# Editing a minibinder against a carrier domain

The starting design is a 94-residue minibinder that brings three helices against a carrier domain-containing protein from Gammaproteobacteria.

Starting design: DSDDIERLLFEIMRLARPIFRRNPRLFRKFVRKRRRQARREPRSDELEDLYIELEILLEAIEEHKEEDGDDDDELEELAELIRRMLELIERELQ

Target: MGLDAVEFIISIEKHYSITLPDEDLEGLAVVGNFVVYVANACEMQNGNEIEFEEVYETVKCFLYRDFNIPANEINLKSHFVNDLGMG

Modelled complex:
Amino acid sequence: MGLDAVEFIISIEKHYSITLPDEDLEGLAVVGNFVVYVANACEMQNGNEIEFEEVYETVKCFLYRDFNIPANEINLKSHFVNDLGMG
Amino acid sequence: DSDDIERLLFEIMRLARPIFRRNPRLFRKFVRKRRRQARREPRSDELEDLYIELEILLEAIEEHKEEDGDDDDELEELAELIRRMLELIERELQ
């Protein structure tokens, strides 16, 4: 189910106007790590300081909107593939 | 063959990412079509779900080429890879 990951990554990139290089994503299969990475990318690429909690809420919103994953099933230790079914 | 499916899926994903990044109208079309399909029910069979997602992507690509006149070589390569994958999945589901 690789297309879910492609769609999700592109959606995040477009939302924040950032680039998430493929090589950096290999180690970011856990929600909390991804959220931290995205927040850092926003600051490093655009000078935009965005709170961790705002990025986390956006991630949960997109997971519900695009993949029907309820927010109450998501926590910072959730694995995108193993826990949330995103291949 | 499971290895052939994994290998071809990897190539489809590799090619799709940069194509979506440079073609926001195509990406939006794909996302809109996929959202309509996803509202019907949760995923149940991995290969059947993949087949449906690839059909949606192929349809979006064909419409994008017709509507925007895009003859990008990588876009055509992606379409061809998807067609090959659909044939492979059909054989596995038979």

On binder helix 1, M13 and F20 cover target V6, while R17 and R21 pair with target D22. On helix 2, F27 lies along a target helix, and R34 and R35 pair with target E7 and D66, respectively. Helix 3 meets the target's N-terminus.

All structures and outcomes here are computed, with no experiment to confirm them.

## R21Q

Q: How does R21Q alter the way the binder recognises the target?

A: Predicted recognition worsens sharply. In helix 1, R21 forms salt bridges with target E13 and D22, touches I10 and hydrogen-bonds to the L20 backbone. With glutamine, the binder cannot be placed reliably, probably because a neutral amide cannot replace those charge pairs. The starting design remains the running best.

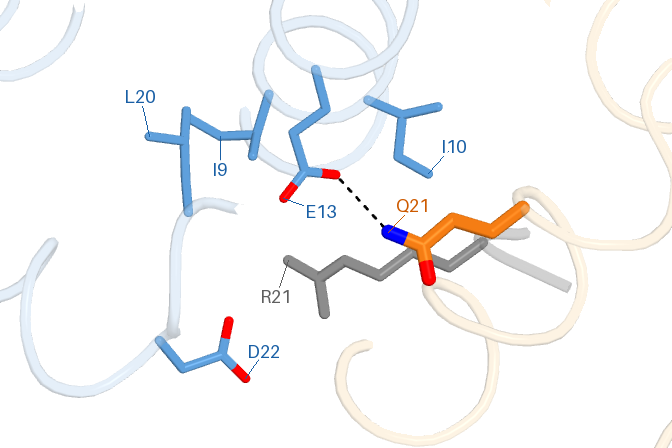
R21Q near target I10, E13, L20 and D22, with the old side chain gray, the new one orange and target residues blue. Each close-up shows one of several predicted models, with close polar atoms joined by dashes; a bond that most other predictions lack is treated as absent in the text.

## R17Q and F27I

Q: Do R17Q and F27I bring about stronger binding than that of the running best?

A: No, predicted binding weakens greatly. Binder R17 touches target V6 and pairs with D22, while binder F27 spans target E7, I10, S11 and K14. The mutant has no dependable placement and is dropped. Losing the charge, the ring or both could be responsible.

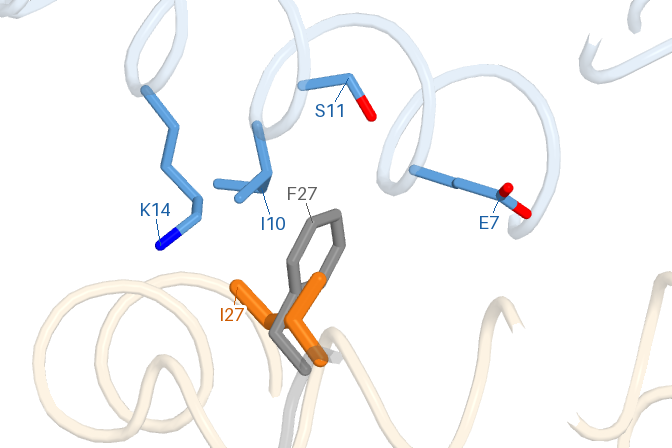
F27I laid onto the earlier design's pose, beside target E7, I10, S11 and K14.

## A38K

Q: Is the A38K mutant worth pursuing for binding?

A: Yes, it is predicted to bind better. Alanine at this helix 2 position makes no lasting contact, whereas the longer, positive lysine reaches target D4. That salt bridge plausibly outweighs the lost contact between binder R21 and target I10. A38K is carried forward.

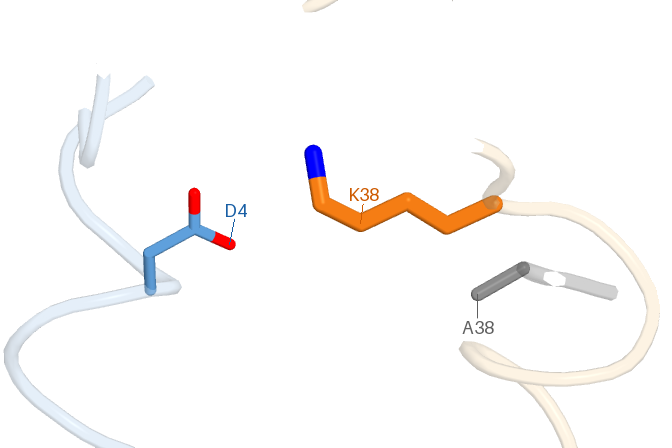
A38K beside target D4.

## S2Y and P24D

Q: Should the mutant with S2Y and P24D be considered a downgrade from the running best?

A: No, it is a predicted upgrade. In helix 2, P24 only grazes target K14, but aspartate rests against it and forms a salt bridge. The backbone of binder F20 also gains a hydrogen bond to that lysine. Binder position 2 makes no consistent contact before or after, so P24D is the likelier cause, though it is not tested alone. Both edits are kept.

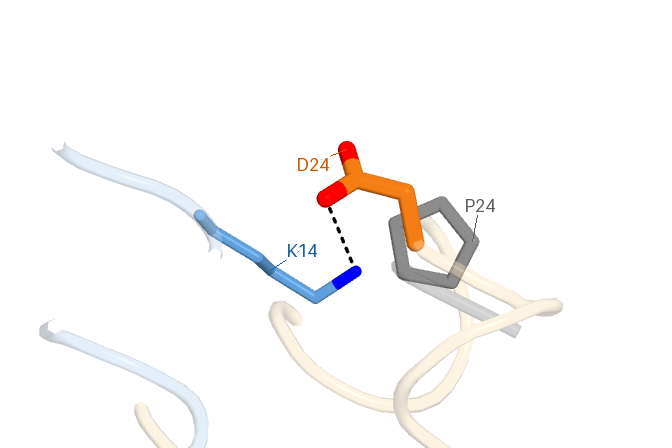
P24D beside target K14.

## F20D and E53L

Q: Do F20D and E53L make a gain-of-binding mutant?

A: No, the computed loss of binding is large. Binder F20 covers target V6 and I10, a hydrophobic patch where a carboxylate should be costly to bury. E53L removes a helix 3 negative charge near target D4, but any relief is not enough: the mutant's position on the target becomes uncertain. Neither edit is kept.

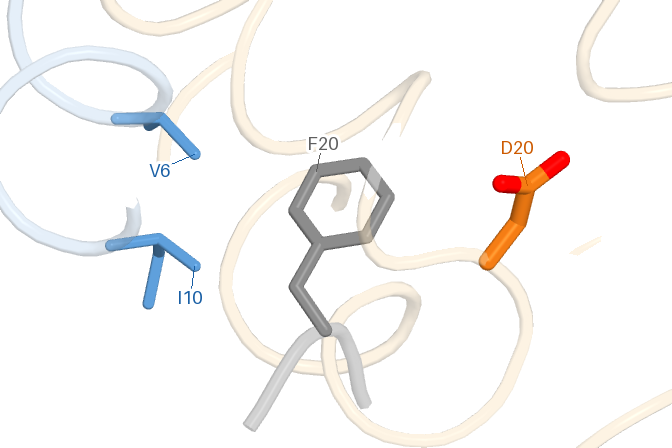
F20D laid onto the earlier design's pose, beside target V6 and I10.

## R35S and K38Y

Q: Would I regret ordering R35S with K38Y, binding-wise?

A: Probably, since modelled binding gets much worse. Binder R35 lies against target R65 and pairs with D66, and in the running best binder K38 hydrogen-bonds to the D66 backbone. Neither serine nor tyrosine holds a contact, and the binder shifts. These positive side chains may together anchor helix 2, and both stay.

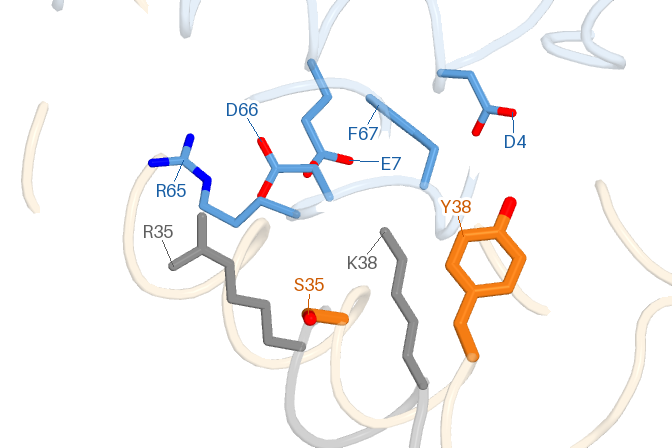
R35S and K38Y near target D4, E7, R65, D66 and F67.

## R21S and F27I

Q: How do R21S and F27I alter recognition of the target?

A: Recognition is predicted to be far poorer. Serine lacks the reach and charge that link binder R21 to target E13 and D22, and isoleucine lacks the flat face that binder F27 lays beside target I10 and K14. No trustworthy arrangement emerges, and the edits are discarded with their separate effects unknown.

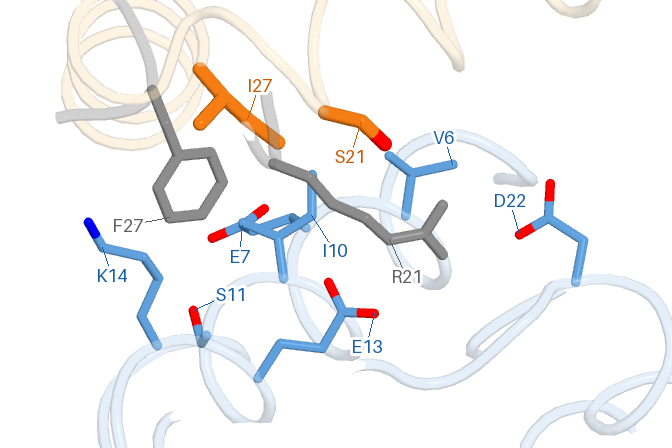
R21S and F27I near target E7, I10, E13, K14 and D22.

## R35K

Q: Does R35K bring about stronger binding than that of the running best?

A: Yes, stronger binding is predicted. Lysine keeps the salt bridge to target D66 and now leans on that residue instead of target R65, whose like charge remains close. Binder R34 loses a salt bridge to target D4 but gains contacts with E7, F67 and the D66 backbone. The smaller charged group may let helix 2 settle more comfortably. R35K is carried forward.

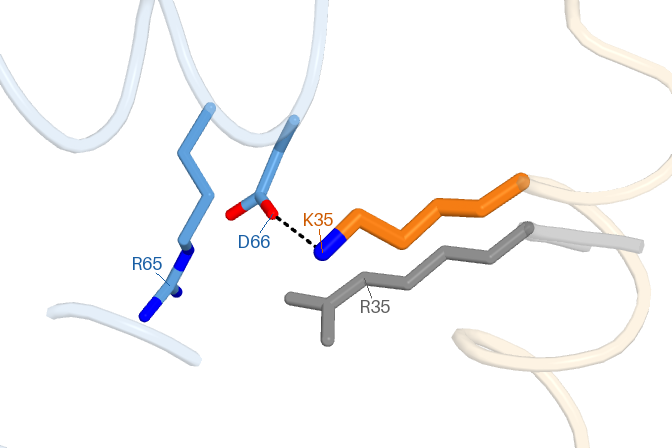
R35K beside target R65 and D66.

## F27H and R34D

Q: Is the mutant with F27H and R34D worth pursuing?

A: No, it is expected to bind far worse. Histidine makes the binder's ring beside target I10 smaller and more polar. Aspartate reverses the charge of binder R34, which pairs with target E7, and so may cause repulsion. The complex is no longer predicted with confidence, and both edits are dropped.

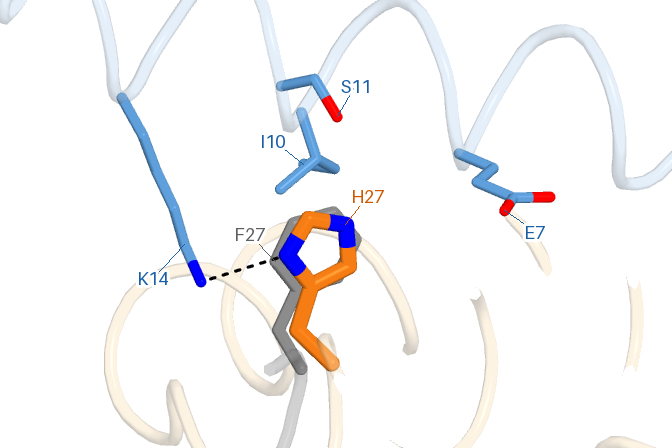
F27H beside target E7, I10, S11 and K14.

## V31I and K38E

Q: Is V31I with K38E a downgrade from the running best?

A: Yes, a large predicted downgrade. Binder position 31 touches target E7 with either side chain. Binder K38, here resting against target N68, loses contact as glutamate, and binder R34 and K35 each lose some contact with target D66, although R34 regains D4. A negative charge probably suits this acidic region poorly, but isoleucine's bulk could also contribute. Neither edit is kept.

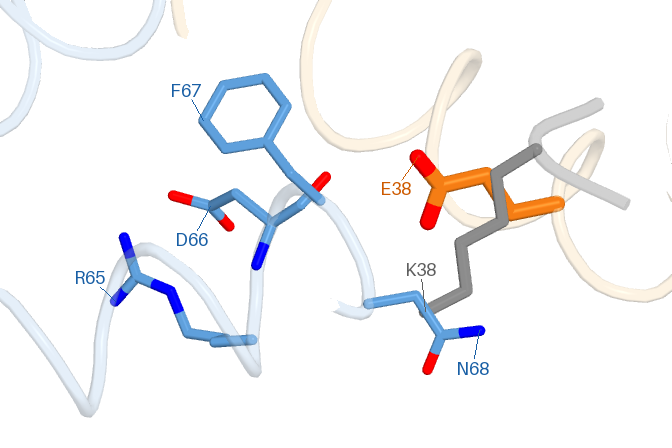
K38E near target R65, D66, F67 and N68.

## M13K and V31A

Q: Should M13K with V31A count as a gain-of-binding mutant?

A: Yes, it gains predicted binding. In helix 1, M13 touches target M1, G2 and V6. Lysine retains the G2 and V6 contacts and adds hydrogen bonds to the target backbone at G2 and G87. Alanine at binder position 31 only skims target E7. Meanwhile target L3 gains contacts with binder F30, E53 and L57 and loses binder L54. Either edit could drive this repacking, and both are kept.

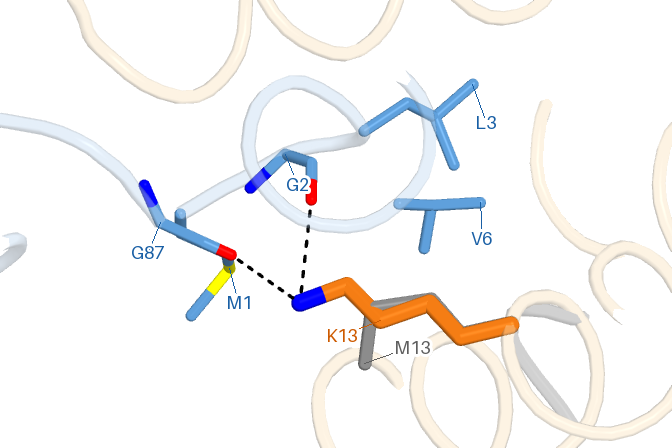
M13K near target M1, G2, L3, V6 and G87.

## L9Y and E53D

Q: Is L9Y with E53D something I'd regret ordering?

A: No, modelled binding improves. In helix 1, L9 scarcely reaches target M1 and G2, whereas tyrosine lies against both and hydrogen-bonds to the G2 backbone. Binder D53 keeps glutamate's contacts with target L3 and remains near D4. Elsewhere, binder R34 regains target D4, binder K13 loses its hydrogen bonds, and binder R17 leaves target V6. Tyrosine's reach may explain the gain, but no mutant isolates it. Both edits are carried forward.

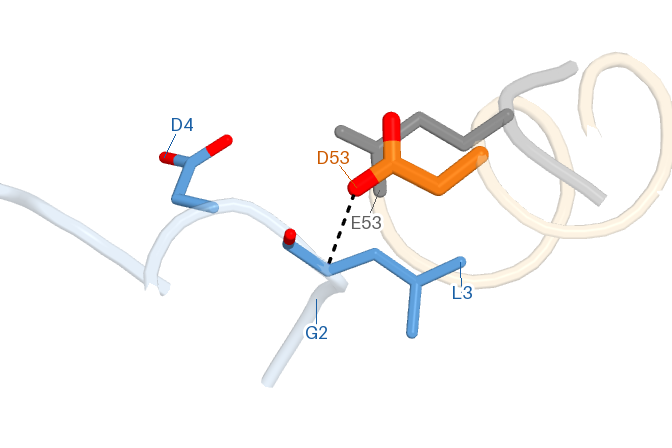
E53D beside target G2, L3 and D4.

## R21Y and F27L

Q: How do R21Y and F27L change the way the binder recognises the target?

A: Computed recognition deteriorates greatly. Tyrosine cannot reproduce the salt bridges from binder R21 to target E13 and D22, and leucine offers less surface than F27 to the target helix. The mutant finds no convincing fit and is dropped, suggesting that bulk and hydrophobicity alone do not suffice at this pair of positions.

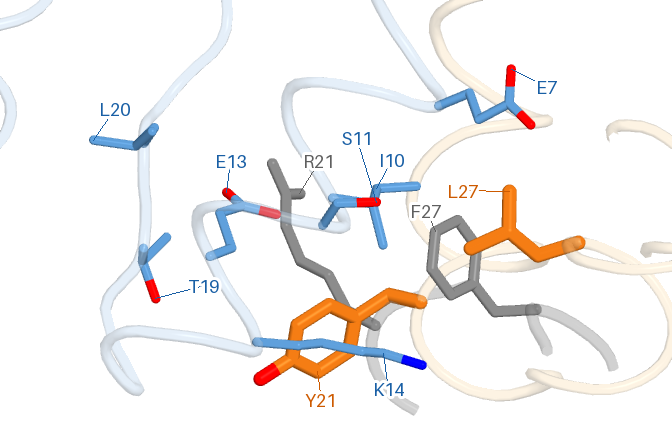
R21Y and F27L near target E7, I10, E13, K14 and L20.

## P42S

Q: Does P42S strengthen binding beyond that of the running best?

A: No, predicted binding is about the same. Neither proline nor serine at this binder loop position engages the target, which probably explains the indifference. P42 stays.

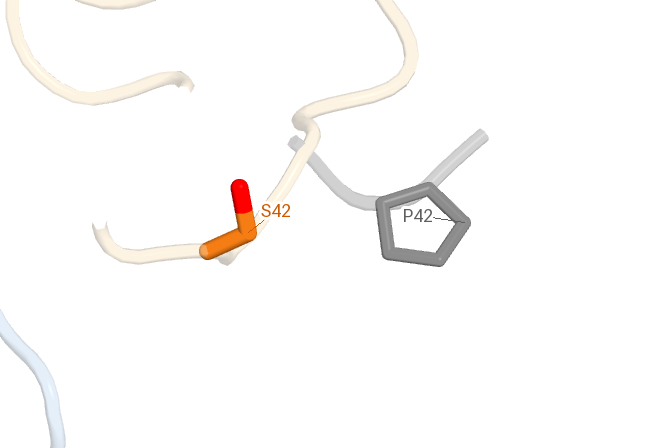
P42S with the old binder laid onto the new pose and no target residue close enough to draw.

## R14K

Q: Is the R14K mutant worth pursuing?

A: Not for binding, which is essentially unchanged in the prediction. Binder R14, in helix 1, only brushes target D22, and lysine keeps the charge without a lasting contact. So marginal a contact seems to matter little, and R14 stays.

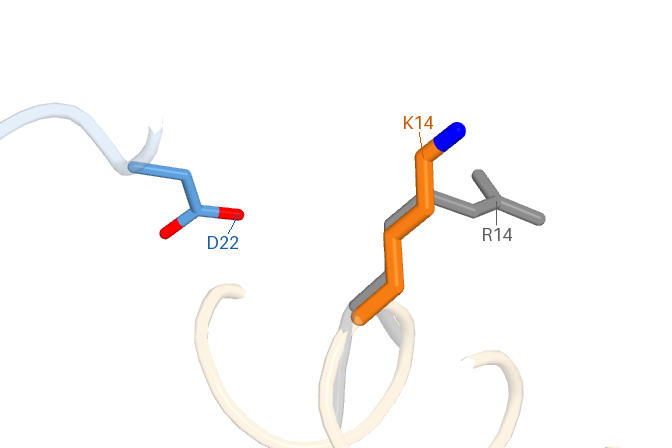
Binder edit R14K near target D22.

## R14K and P42S

Q: Are R14K and P42S together a downgrade from the running best?

A: No, the prediction is essentially a lateral move. The new lysine grazes target D22 as arginine does, and the loop serine stays clear of the target. This agrees with the single edits, and the running best is unchanged.

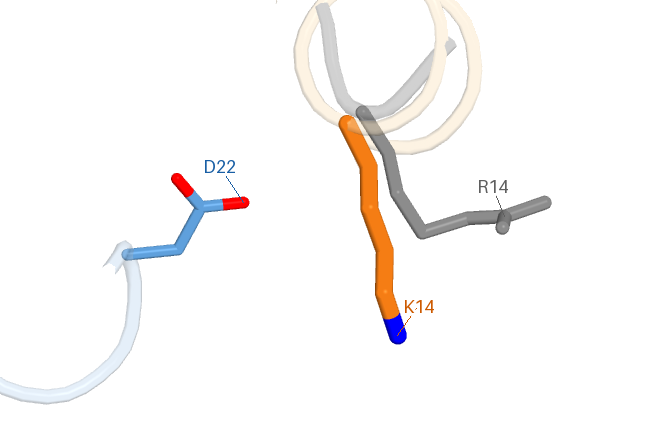
R14K in the double mutant, near target D22.

## R36E

Q: Should R36E be considered a gain-of-binding mutant?

A: No, it loses predicted binding. Neither side chain at this helix 2 position holds a target contact, so direct contacts do not explain the result, although binder Y2 loses a contact it now has with target M1. Longer-range repulsion from the acidic target is one possibility. R36 stays.

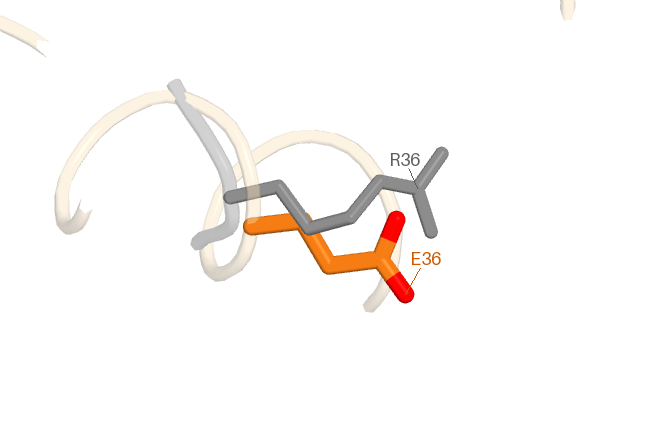
R36E, with no target residue close enough to draw.

## The resulting design

The best design overall is the one reached with L9Y and E53D. It carries S2Y, L9Y, M13K, P24D, V31A, R35K, A38K and E53D, has a confidently modelled interface, and is predicted to bind far better than the start.

Final design: DYDDIERLYFEIKRLARPIFRRNDRLFRKFARKRKRQKRREPRSDELEDLYIDLEILLEAIEEHKEEDGDDDDELEELAELIRRMLELIERELQ

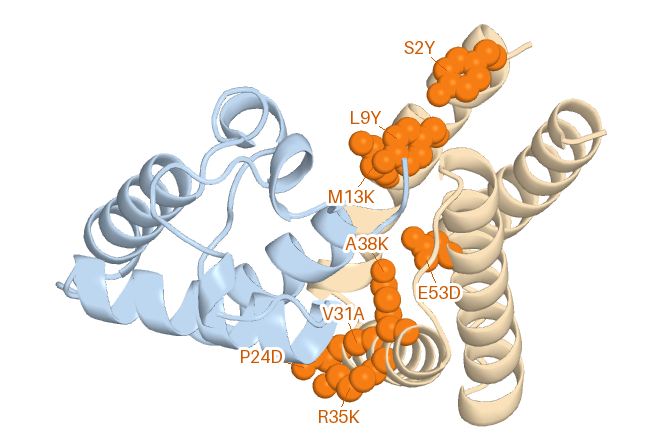
The whole final complex, with the target pale blue, the binder pale orange and side chains that differ from the start as orange spheres.

## What this target wants from a binder

The predictions favor an aromatic centre, with binder F20 and F27 over the target helix around V6 and I10, bordered by complementary charges. Binder R21 pairs with target E13 and D22, binder R17 with target D22, and binder D24 with target K14.

Further along helix 2, they favor long positive side chains: R34 and K38 toward the target's D4 and E7 region, and lysine over arginine at binder position 35, beside target R65 and D66. At the target's N-terminus, they favor hydrophobic cover with hydrogen bonds to the backbone: binder Y9, E46 and L50 around target M1 and G2, and binder F30, D53 and L57 around target L3.

The predictions argue against removing the charge of R21 or making binder position 36 acidic. They also disfavor acids at binder positions 20, 34 and 38 and smaller replacements for F27, though that evidence comes only from paired edits.